# Side-chain swaps in an antibody Fv against a TIGR04076 family protein

The target is a bacterial TIGR04076 family protein: MAVTFPKIGNQVIAKVIGMQNDCTIGMKVGDEFELSVHQCGNFCGYFYHNLFNWVTTLQFGGTFPLFENPDIQVWDCPNAKNRVQVELKRIKR

The starting Fv, numbered sequentially along each chain: VH: EVQLVQSGAEVKKPGASVKVSCKASGYTFIGRVIHWVRQAPGQGLEWIGYINVLQDIITYRRKFQGRVTMTADTSTSTVYMELSSLRSEDTAVYYCARGSRPGNVYSGFAYWGQGTLVTVSS VL: DVQVTQSPSSLSASVGDRVTITCRSSQSLKLDEDTYPLSWYLHKPGKAPQLLIYEASNRASGVPDRFSGSGSGTDFTLTISSLQPEDFATYYCQQLIRLPLTFGQGTKVEIK

In silico complex, binder last:
């Protein structure tokens, strides 16, 4: 049987908004990826691991008292050479 | 009201170091990125780098790598830029700046400190 | 590195003139169909730069309507529809899609 991913919680979209050098796996500025606790598609695994707690928080309706807009979060990739930045946006289902 | 207030002018000799402060107020300090930009006399604006206080991530423009250090003190909402091994061409006004969108390194610089003149002369 | 080049380097104009400054990028600045991370700043001696335009065409808060930005891809324009005495300054464009963030060389607008 094929693997399926349940549609639980909010949708989370990562959009690449800028970088210093080309991403190691070839993600490009403007690329969008659906993320969840169950999968990251073709998104970078290292970056996804770094973001996992925030993806979980967004997906399941958590709040970020440090941010004025709780539905939009901006994060830097830990790769110091490439310095990719993504915008995580939750979309309520 | 968002404010970035910088430390005062400095006069240094070649080979010394300078540390410029930028005290932030009117927003949640830890949730923002702070950039540093300079302008030498008769020259344009030059980006130096940024510090992401939330993630403790720092990025320097390559030409400054090894001479610049950026730090933050969250208890005083202050970022610092230290430039070492000063040369006469480092004479400039140094600005701290904040982007318009939280955490977004690639957003326009809506808020600027007043500038700090650093003069390097023998 | 992405370079941005302004034209002209300087110009002389009178109050009431329409002024156009161009900024050309060495690479496309397209983030998506409607978003180009290019900013314009006004800078006067002894003062901090002031953000005028962000994302190529959006006027920053408190910026007068006479300032407008346009363009896409690699070619961008700042227009001042009717120059005022306070507008004599140096103008900078900046690309914000790739590190290092880079400014144009500046365009000095002087009184004729």

None of these binders has been made or assayed, so every structure and binding effect is a prediction.

## The CDR3 loops and their neighbours

Mutant 1 swaps N to Q at heavy-chain position 104 in CDR-H3, where asparagine grazes target I17, V74 and Q85. Does this improve binding?

Prediction: No, it is a regression, and the starting Fv remains the parent sequence. The longer glutamine finds no steady contact. Light-chain R98 also stops resting on target Q20, and these small losses may add up.

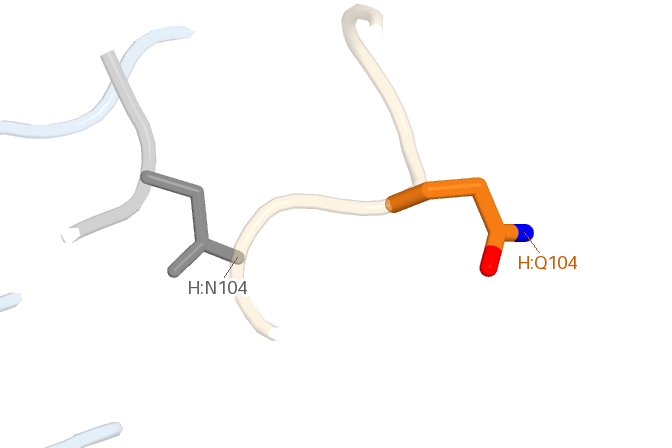
Heavy-chain N to Q at position 104, old binder overlaid on the new pose, with the old side chain gray, the new orange and no target residue (otherwise blue) near enough to draw. These views use one predicted model apiece and draw its polar contacts as dashes; the description keeps to bonds found in a majority of the models.

Mutant 2 swaps G to L at heavy-chain position 103 and Y to F at 106. The glycine backbone hydrogen-bonds to target Q85. The tyrosine lies against target I17, G18, M19 and Q85 and hydrogen-bonds to the backbones of M19 and R83. Tighter or looser binding?

Prediction: Much tighter, and this becomes the parent sequence. L103 keeps the backbone bond and reaches target L66, F67 and W75. Heavy-chain P102 joins it on F67, while heavy-chain L54 loses its packing there. F106 keeps the ring contacts without the hydrogen bonds. Covering the hydrophobic patch probably helps, though the two swaps share the credit.

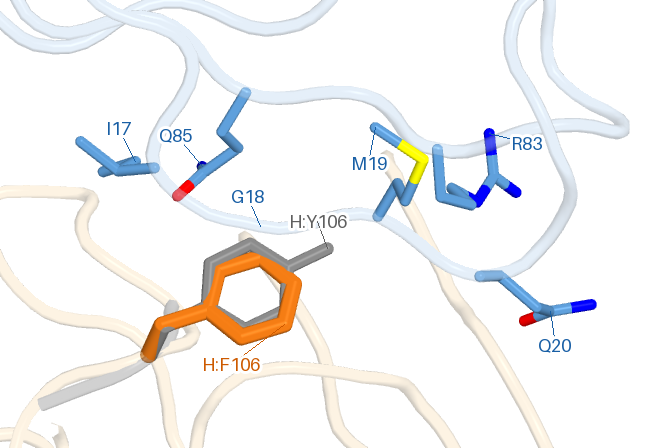
Heavy-chain Y to F at position 106, with target I17, G18, M19, Q20, R83 and Q85.

Mutant 3 swaps V to S at heavy-chain position 105 and R to Y at light-chain position 98 in CDR-L3. The valine holds target Q85 through packing and a backbone hydrogen bond. The arginine contacts target M19 and Q20 and forms a salt bridge with D22. Any binding benefit?

Prediction: None, the pair is a liability. S105 only brushes target V74, while Y98 rests on target M19 and V29. Losing the Q85 contacts, the salt bridge or both could be responsible.

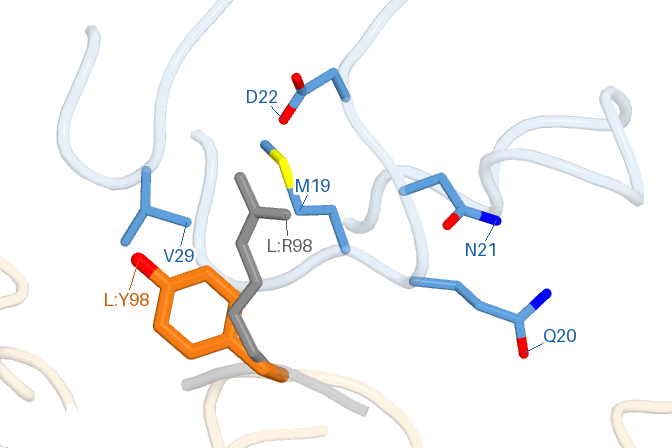
Light-chain R to Y at position 98, with target M19, Q20, N21, D22 and V29.

Mutant 4 swaps T to P at heavy-chain position 59 in CDR-H2, plus I to L at light-chain position 97 and L to Y at 99. T59 hydrogen-bonds to target R83, I97 touches target V29, and L99 touches target Q20 and pairs backbones with M19. Is this an improvement?

Prediction: No, a large regression. The Fv cannot be placed reliably on the target, so contacts offer no explanation. Proline may distort the backbone, or tyrosine may be too bulky.

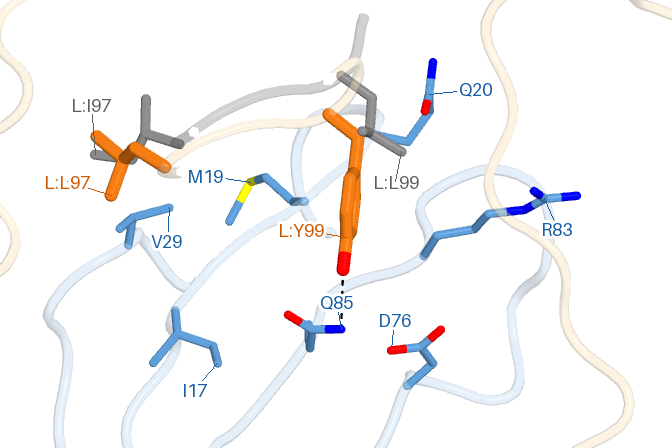
Light-chain L to Y at position 99 and I to L at 97, with target residues including M19, Q20, V29 and R83.

Mutant 5 swaps I to K at heavy-chain position 58 and F back to Y at 106. The isoleucine backbone bonds to target R83, and the phenylalanine covers target I17, G18, M19 and Q85. Does binding tighten or loosen?

Prediction: It loosens greatly. K58 keeps the backbone bond, but Y106 retains only target I17. Heavy-chain L103 leaves target L66 and F67, and heavy-chain P102 also leaves F67. The hydroxyl may unsettle CDR-H3, although the lysine could contribute.

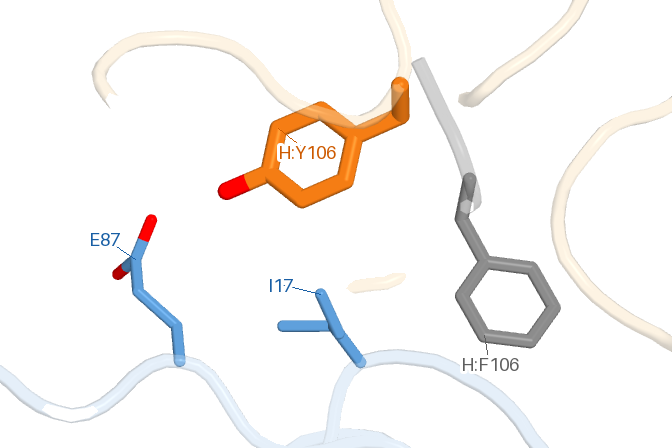
Heavy-chain F to Y at position 106, old binder overlaid on the new pose, with target I17 and E87.

Mutant 6 swaps only F to S at heavy-chain position 106, replacing the ring on target I17, G18, M19 and Q85. Is there any benefit?

Prediction: None, it is a severe liability. Serine makes no lasting contact, and heavy-chain P102 and L103 lose the same contacts as in mutant 5. Gains by heavy-chain T28, I30 and Y50 do not compensate. The ring appears to seat the whole loop.

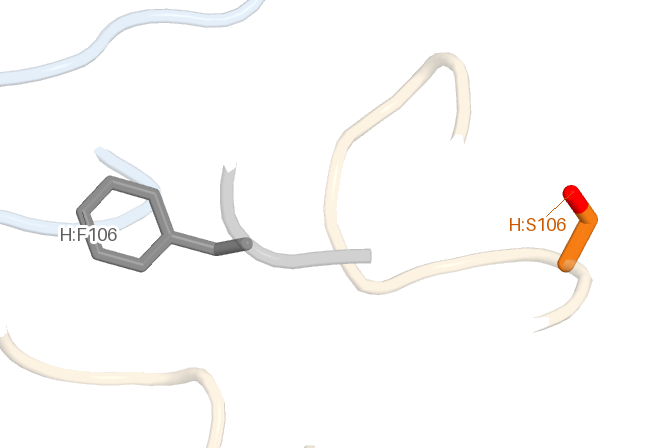
Heavy-chain F to S at position 106, old binder overlaid on the new pose, with no target residue near enough to draw.

## Around target K15, I17 and M19

Mutant 7 swaps L to N at light-chain position 31 in CDR-L1, where leucine leans on target K15 and I17. Does binding improve?

Prediction: No, it is neither better nor worse, and the parent sequence keeps leucine. Asparagine hydrogen-bonds to target K15, which plausibly offsets the lost packing.

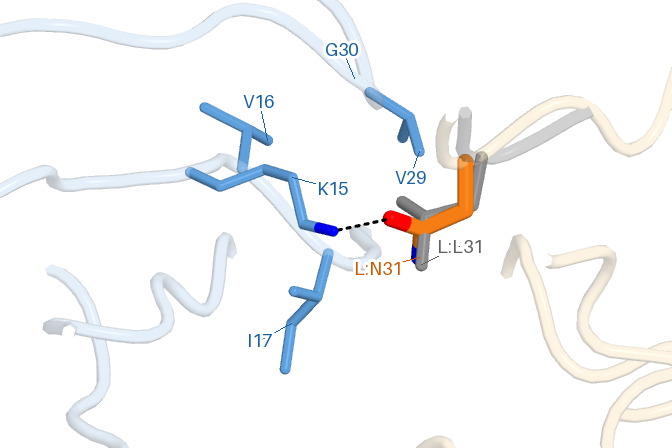
Light-chain L to N at position 31, with target K15, V16, I17, V29 and G30.

Mutant 8 swaps F to Y at heavy-chain position 106 and R to H at light-chain position 98. The phenylalanine sits on target I17, G18, M19 and Q85, and the arginine engages target M19, Q20 and D22. Tighter or looser?

Prediction: Far looser. The Fv shifts, Y106 packs only against target I17, and H98 skims target M19 with no salt bridge. CDR-H3 again releases target L66 and F67. The resemblance to mutant 5 suggests a cost from the hydroxyl, but neither mutant isolates it.

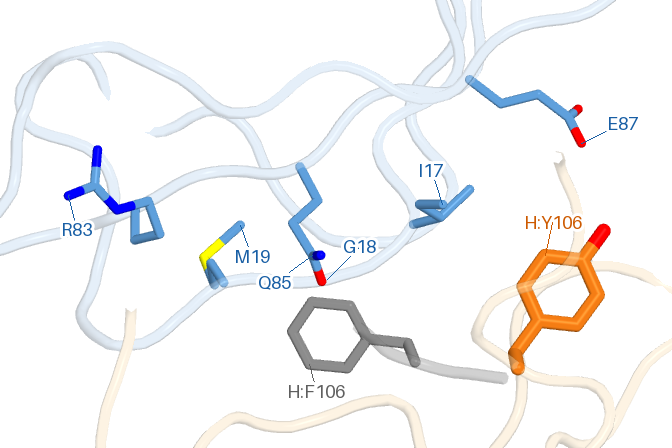
Heavy-chain F to Y at position 106, with target I17, G18, M19, R83, Q85 and E87.

Mutant 9 swaps F to V at heavy-chain position 106 and L to D at light-chain position 99. The ring covers the same patch around target M19, while the leucine meets target Q20 and the M19 backbone. Does binding benefit?

Prediction: No, the pair is a major liability. No dependable binding arrangement emerges to explain it. Valine may be too small to replace the ring, and aspartate may be costly to bury.

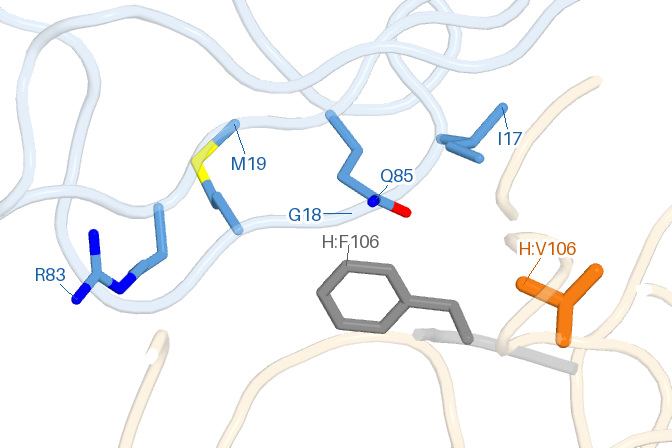
Heavy-chain F to V at position 106, overlaid on the parent's pose, with target I17, G18, M19, R83 and Q85.

## The loop from target F64 to E68 and the surrounding surface

Mutant 10 swaps R to Y at heavy-chain position 32 in CDR-H1, where arginine forms a salt bridge with target E68. Does this represent an improvement?

Prediction: Yes, an improvement, and the swap enters the parent sequence. Tyrosine hydrogen-bonds to the same glutamate. That exchange alone does not explain the gain, though a stiffer, neutral side chain may be cheaper to immobilize and strip of water.

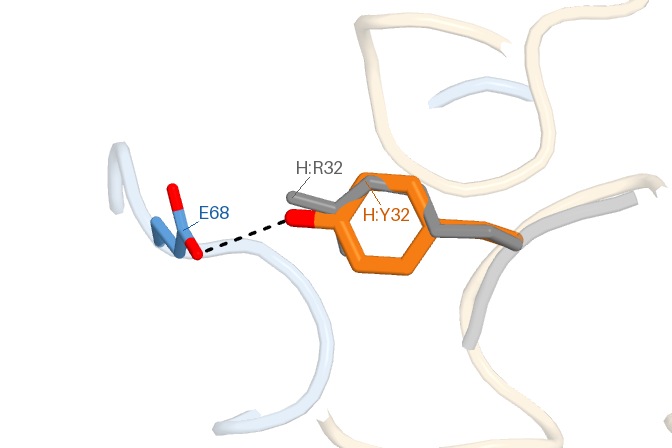
Heavy-chain R to Y at position 32, with target E68.

Mutant 11 makes three heavy-chain swaps: L to F at position 54 and Q to K at 55 in CDR-H2, and N to R at 104. In the parent sequence, L54 grazes target L66 and W75, Q55 rests on target W75, and N104 on target V74. Is binding tighter or looser?

Prediction: Tighter, and all three are carried forward. F54 nestles against target F64, L66 and W75, while K55 stays on W75. R104 lies along target I17 and V74 and forms a salt bridge with E87. Fuller hydrophobic packing and the new charge pair are both plausible causes.

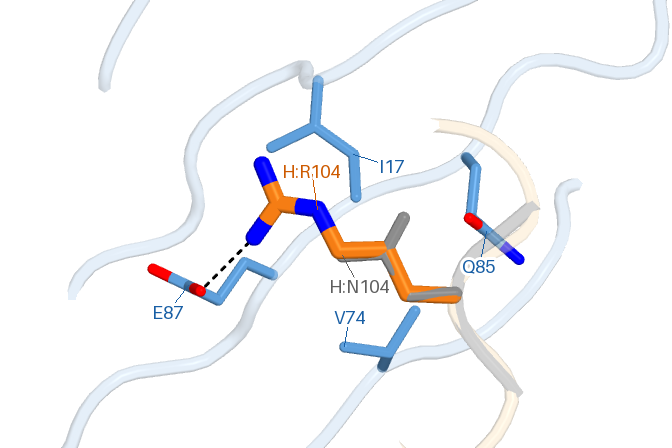
Heavy-chain N to R at position 104, with target I17, V74, Q85 and E87.

Mutant 12 swaps L to I at light-chain position 99, where leucine now touches target Q20 and R83 and pairs backbones with M19. Any gain in binding?

Prediction: No benefit, no harm, and leucine stays. Isoleucine loses target R83 but preserves the other contacts, which seems sufficient for such a similar side chain.

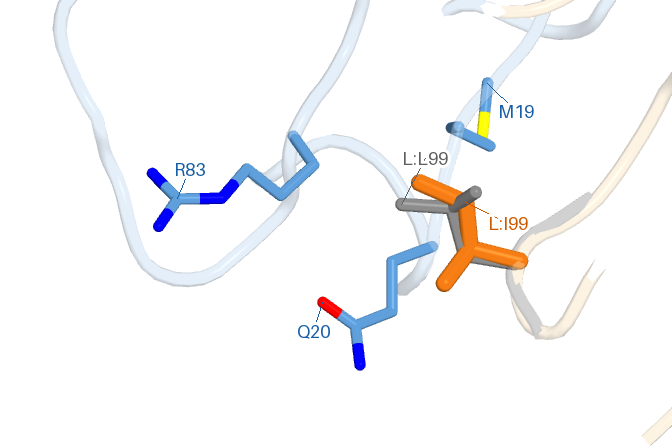
Light-chain L to I at position 99, with target M19, Q20 and R83.

Mutant 13 swaps F to Y at heavy-chain position 54, whose ring meets target F64, L66 and W75. Is binding improved?

Prediction: No, it is about the same, and phenylalanine stays. Tyrosine touches the same residues, suggesting that the ring does the work and the hydroxyl is tolerated.

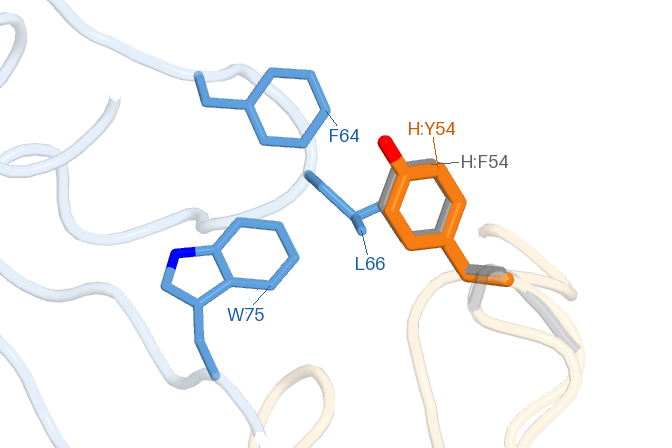
Heavy-chain F to Y at position 54, with target F64, L66 and W75.

## Target R83 and the CDR3 contacts

Mutant 14 swaps T to D at heavy-chain position 59, R to Y at heavy-chain 104 and R to S at light-chain 98. T59 hydrogen-bonds to target R83. Besides their packing, R104 and R98 form salt bridges with target E87 and D22, respectively. Tighter or looser binding?

Prediction: Much looser. D59 gains a salt bridge with target R83, and Y104 lies on target I17 and V74, bonding to the I17 backbone. S98 hardly reaches target M19. The loss of both arginine salt bridges probably outweighs the gains, but no single swap can be blamed.

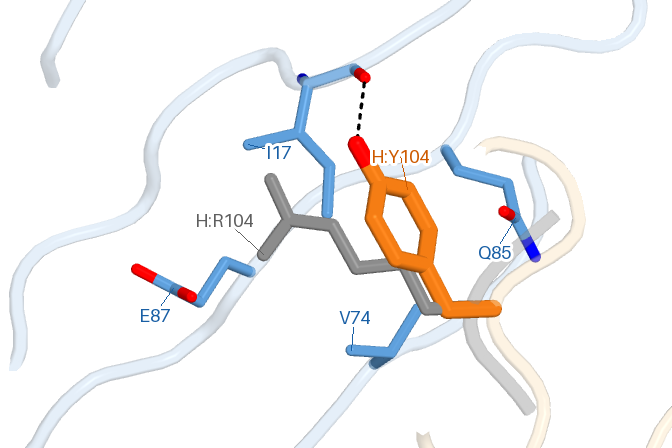
Heavy-chain R to Y at position 104, with target I17, V74, Q85 and E87.

Mutant 15 swaps T to D at heavy-chain position 59, L to G at heavy-chain 103 and I to W at light-chain 97. T59 bonds to target R83, L103 covers target L66, F67 and W75 and bonds to Q85, and I97 contacts target V29 and the M19 backbone. Any benefit from these swaps?

Prediction: None, together they are a serious liability. The modelled complex is too uncertain for contacts to be read. Glycine presumably uncovers the hydrophobic patch, and tryptophan may crowd its site.

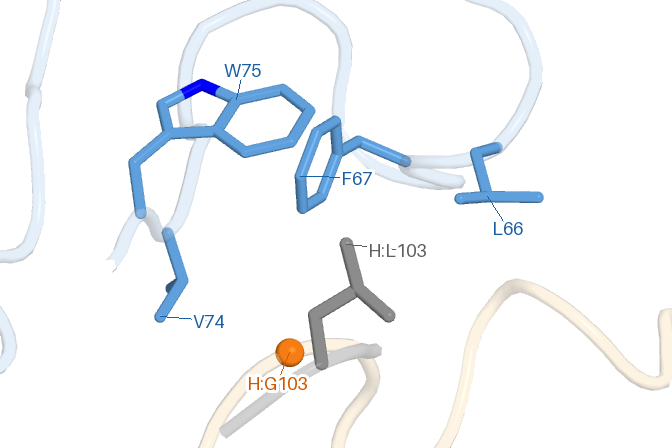
Heavy-chain L to G at position 103, overlaid on the parent's pose, with target L66, F67, V74 and W75.

Mutant 16 swaps L to H at light-chain position 99, which contacts target Q20, R83 and the M19 backbone. Does it improve binding?

Prediction: No, it is a regression. Histidine keeps Q20 and M19 and loses R83, just as isoleucine does, so contacts do not explain the difference. A polar ring may fit less well than an aliphatic chain.

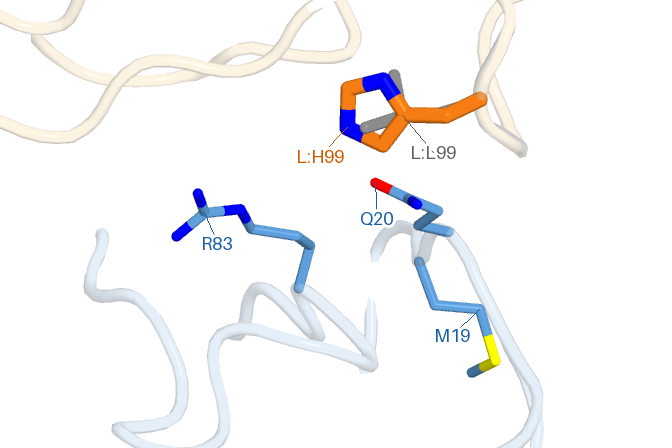
Light-chain L to H at position 99, with target M19, Q20 and R83.

## The whole interface

The best design is mutant 11, predicted to bind far better than the start. It carries heavy-chain Y32, F54, K55, L103, R104 and F106, with the light chain unchanged.

Its sequence: VH: EVQLVQSGAEVKKPGASVKVSCKASGYTFIGYVIHWVRQAPGQGLEWIGYINVFKDIITYRRKFQGRVTMTADTSTSTVYMELSSLRSEDTAVYYCARGSRPLRVFSGFAYWGQGTLVTVSS VL: DVQVTQSPSSLSASVGDRVTITCRSSQSLKLDEDTYPLSWYLHKPGKAPQLLIYEASNRASGVPDRFSGSGSGTDFTLTISSLQPEDFATYYCQQLIRLPLTFGQGTKVEIK

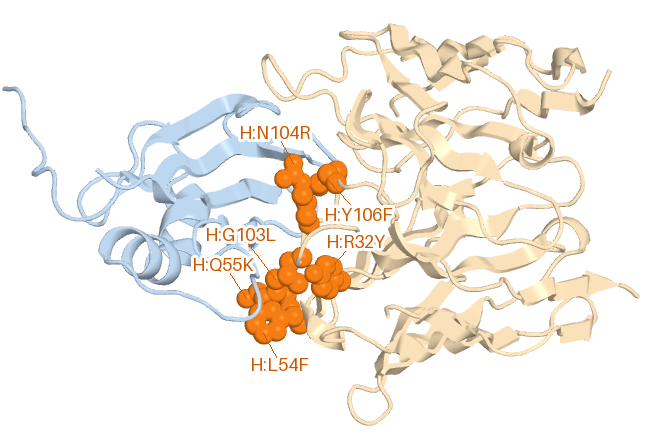
The final complex, target pale blue and binder pale orange, with side chains that differ from the start as orange spheres.

The predictions favor an interface built around CDR-H3. Heavy-chain 106 suits phenylalanine against target I17, G18, M19 and Q85, with heavy-chain V105 also holding Q85. The target's hydrophobic F64, L66, F67 and W75 appear to suit leucine at heavy-chain 103 and phenylalanine or tyrosine at heavy-chain 54.

Around this core, they favor tyrosine at heavy-chain 32 facing target E68, and arginines at heavy-chain 104 and light-chain 98 facing target E87 and D22. Support for those arginines, L103 and V105 comes only from combined swaps. Light-chain 99 suits leucine or isoleucine, while light-chain 31 accepts leucine or asparagine.

The predictions disfavor serine at heavy-chain 106, glutamine at heavy-chain 104 and histidine at light-chain 99. Less directly, they argue against tyrosine or valine at heavy-chain 106, and against giving up the salt bridges to target D22 and E87.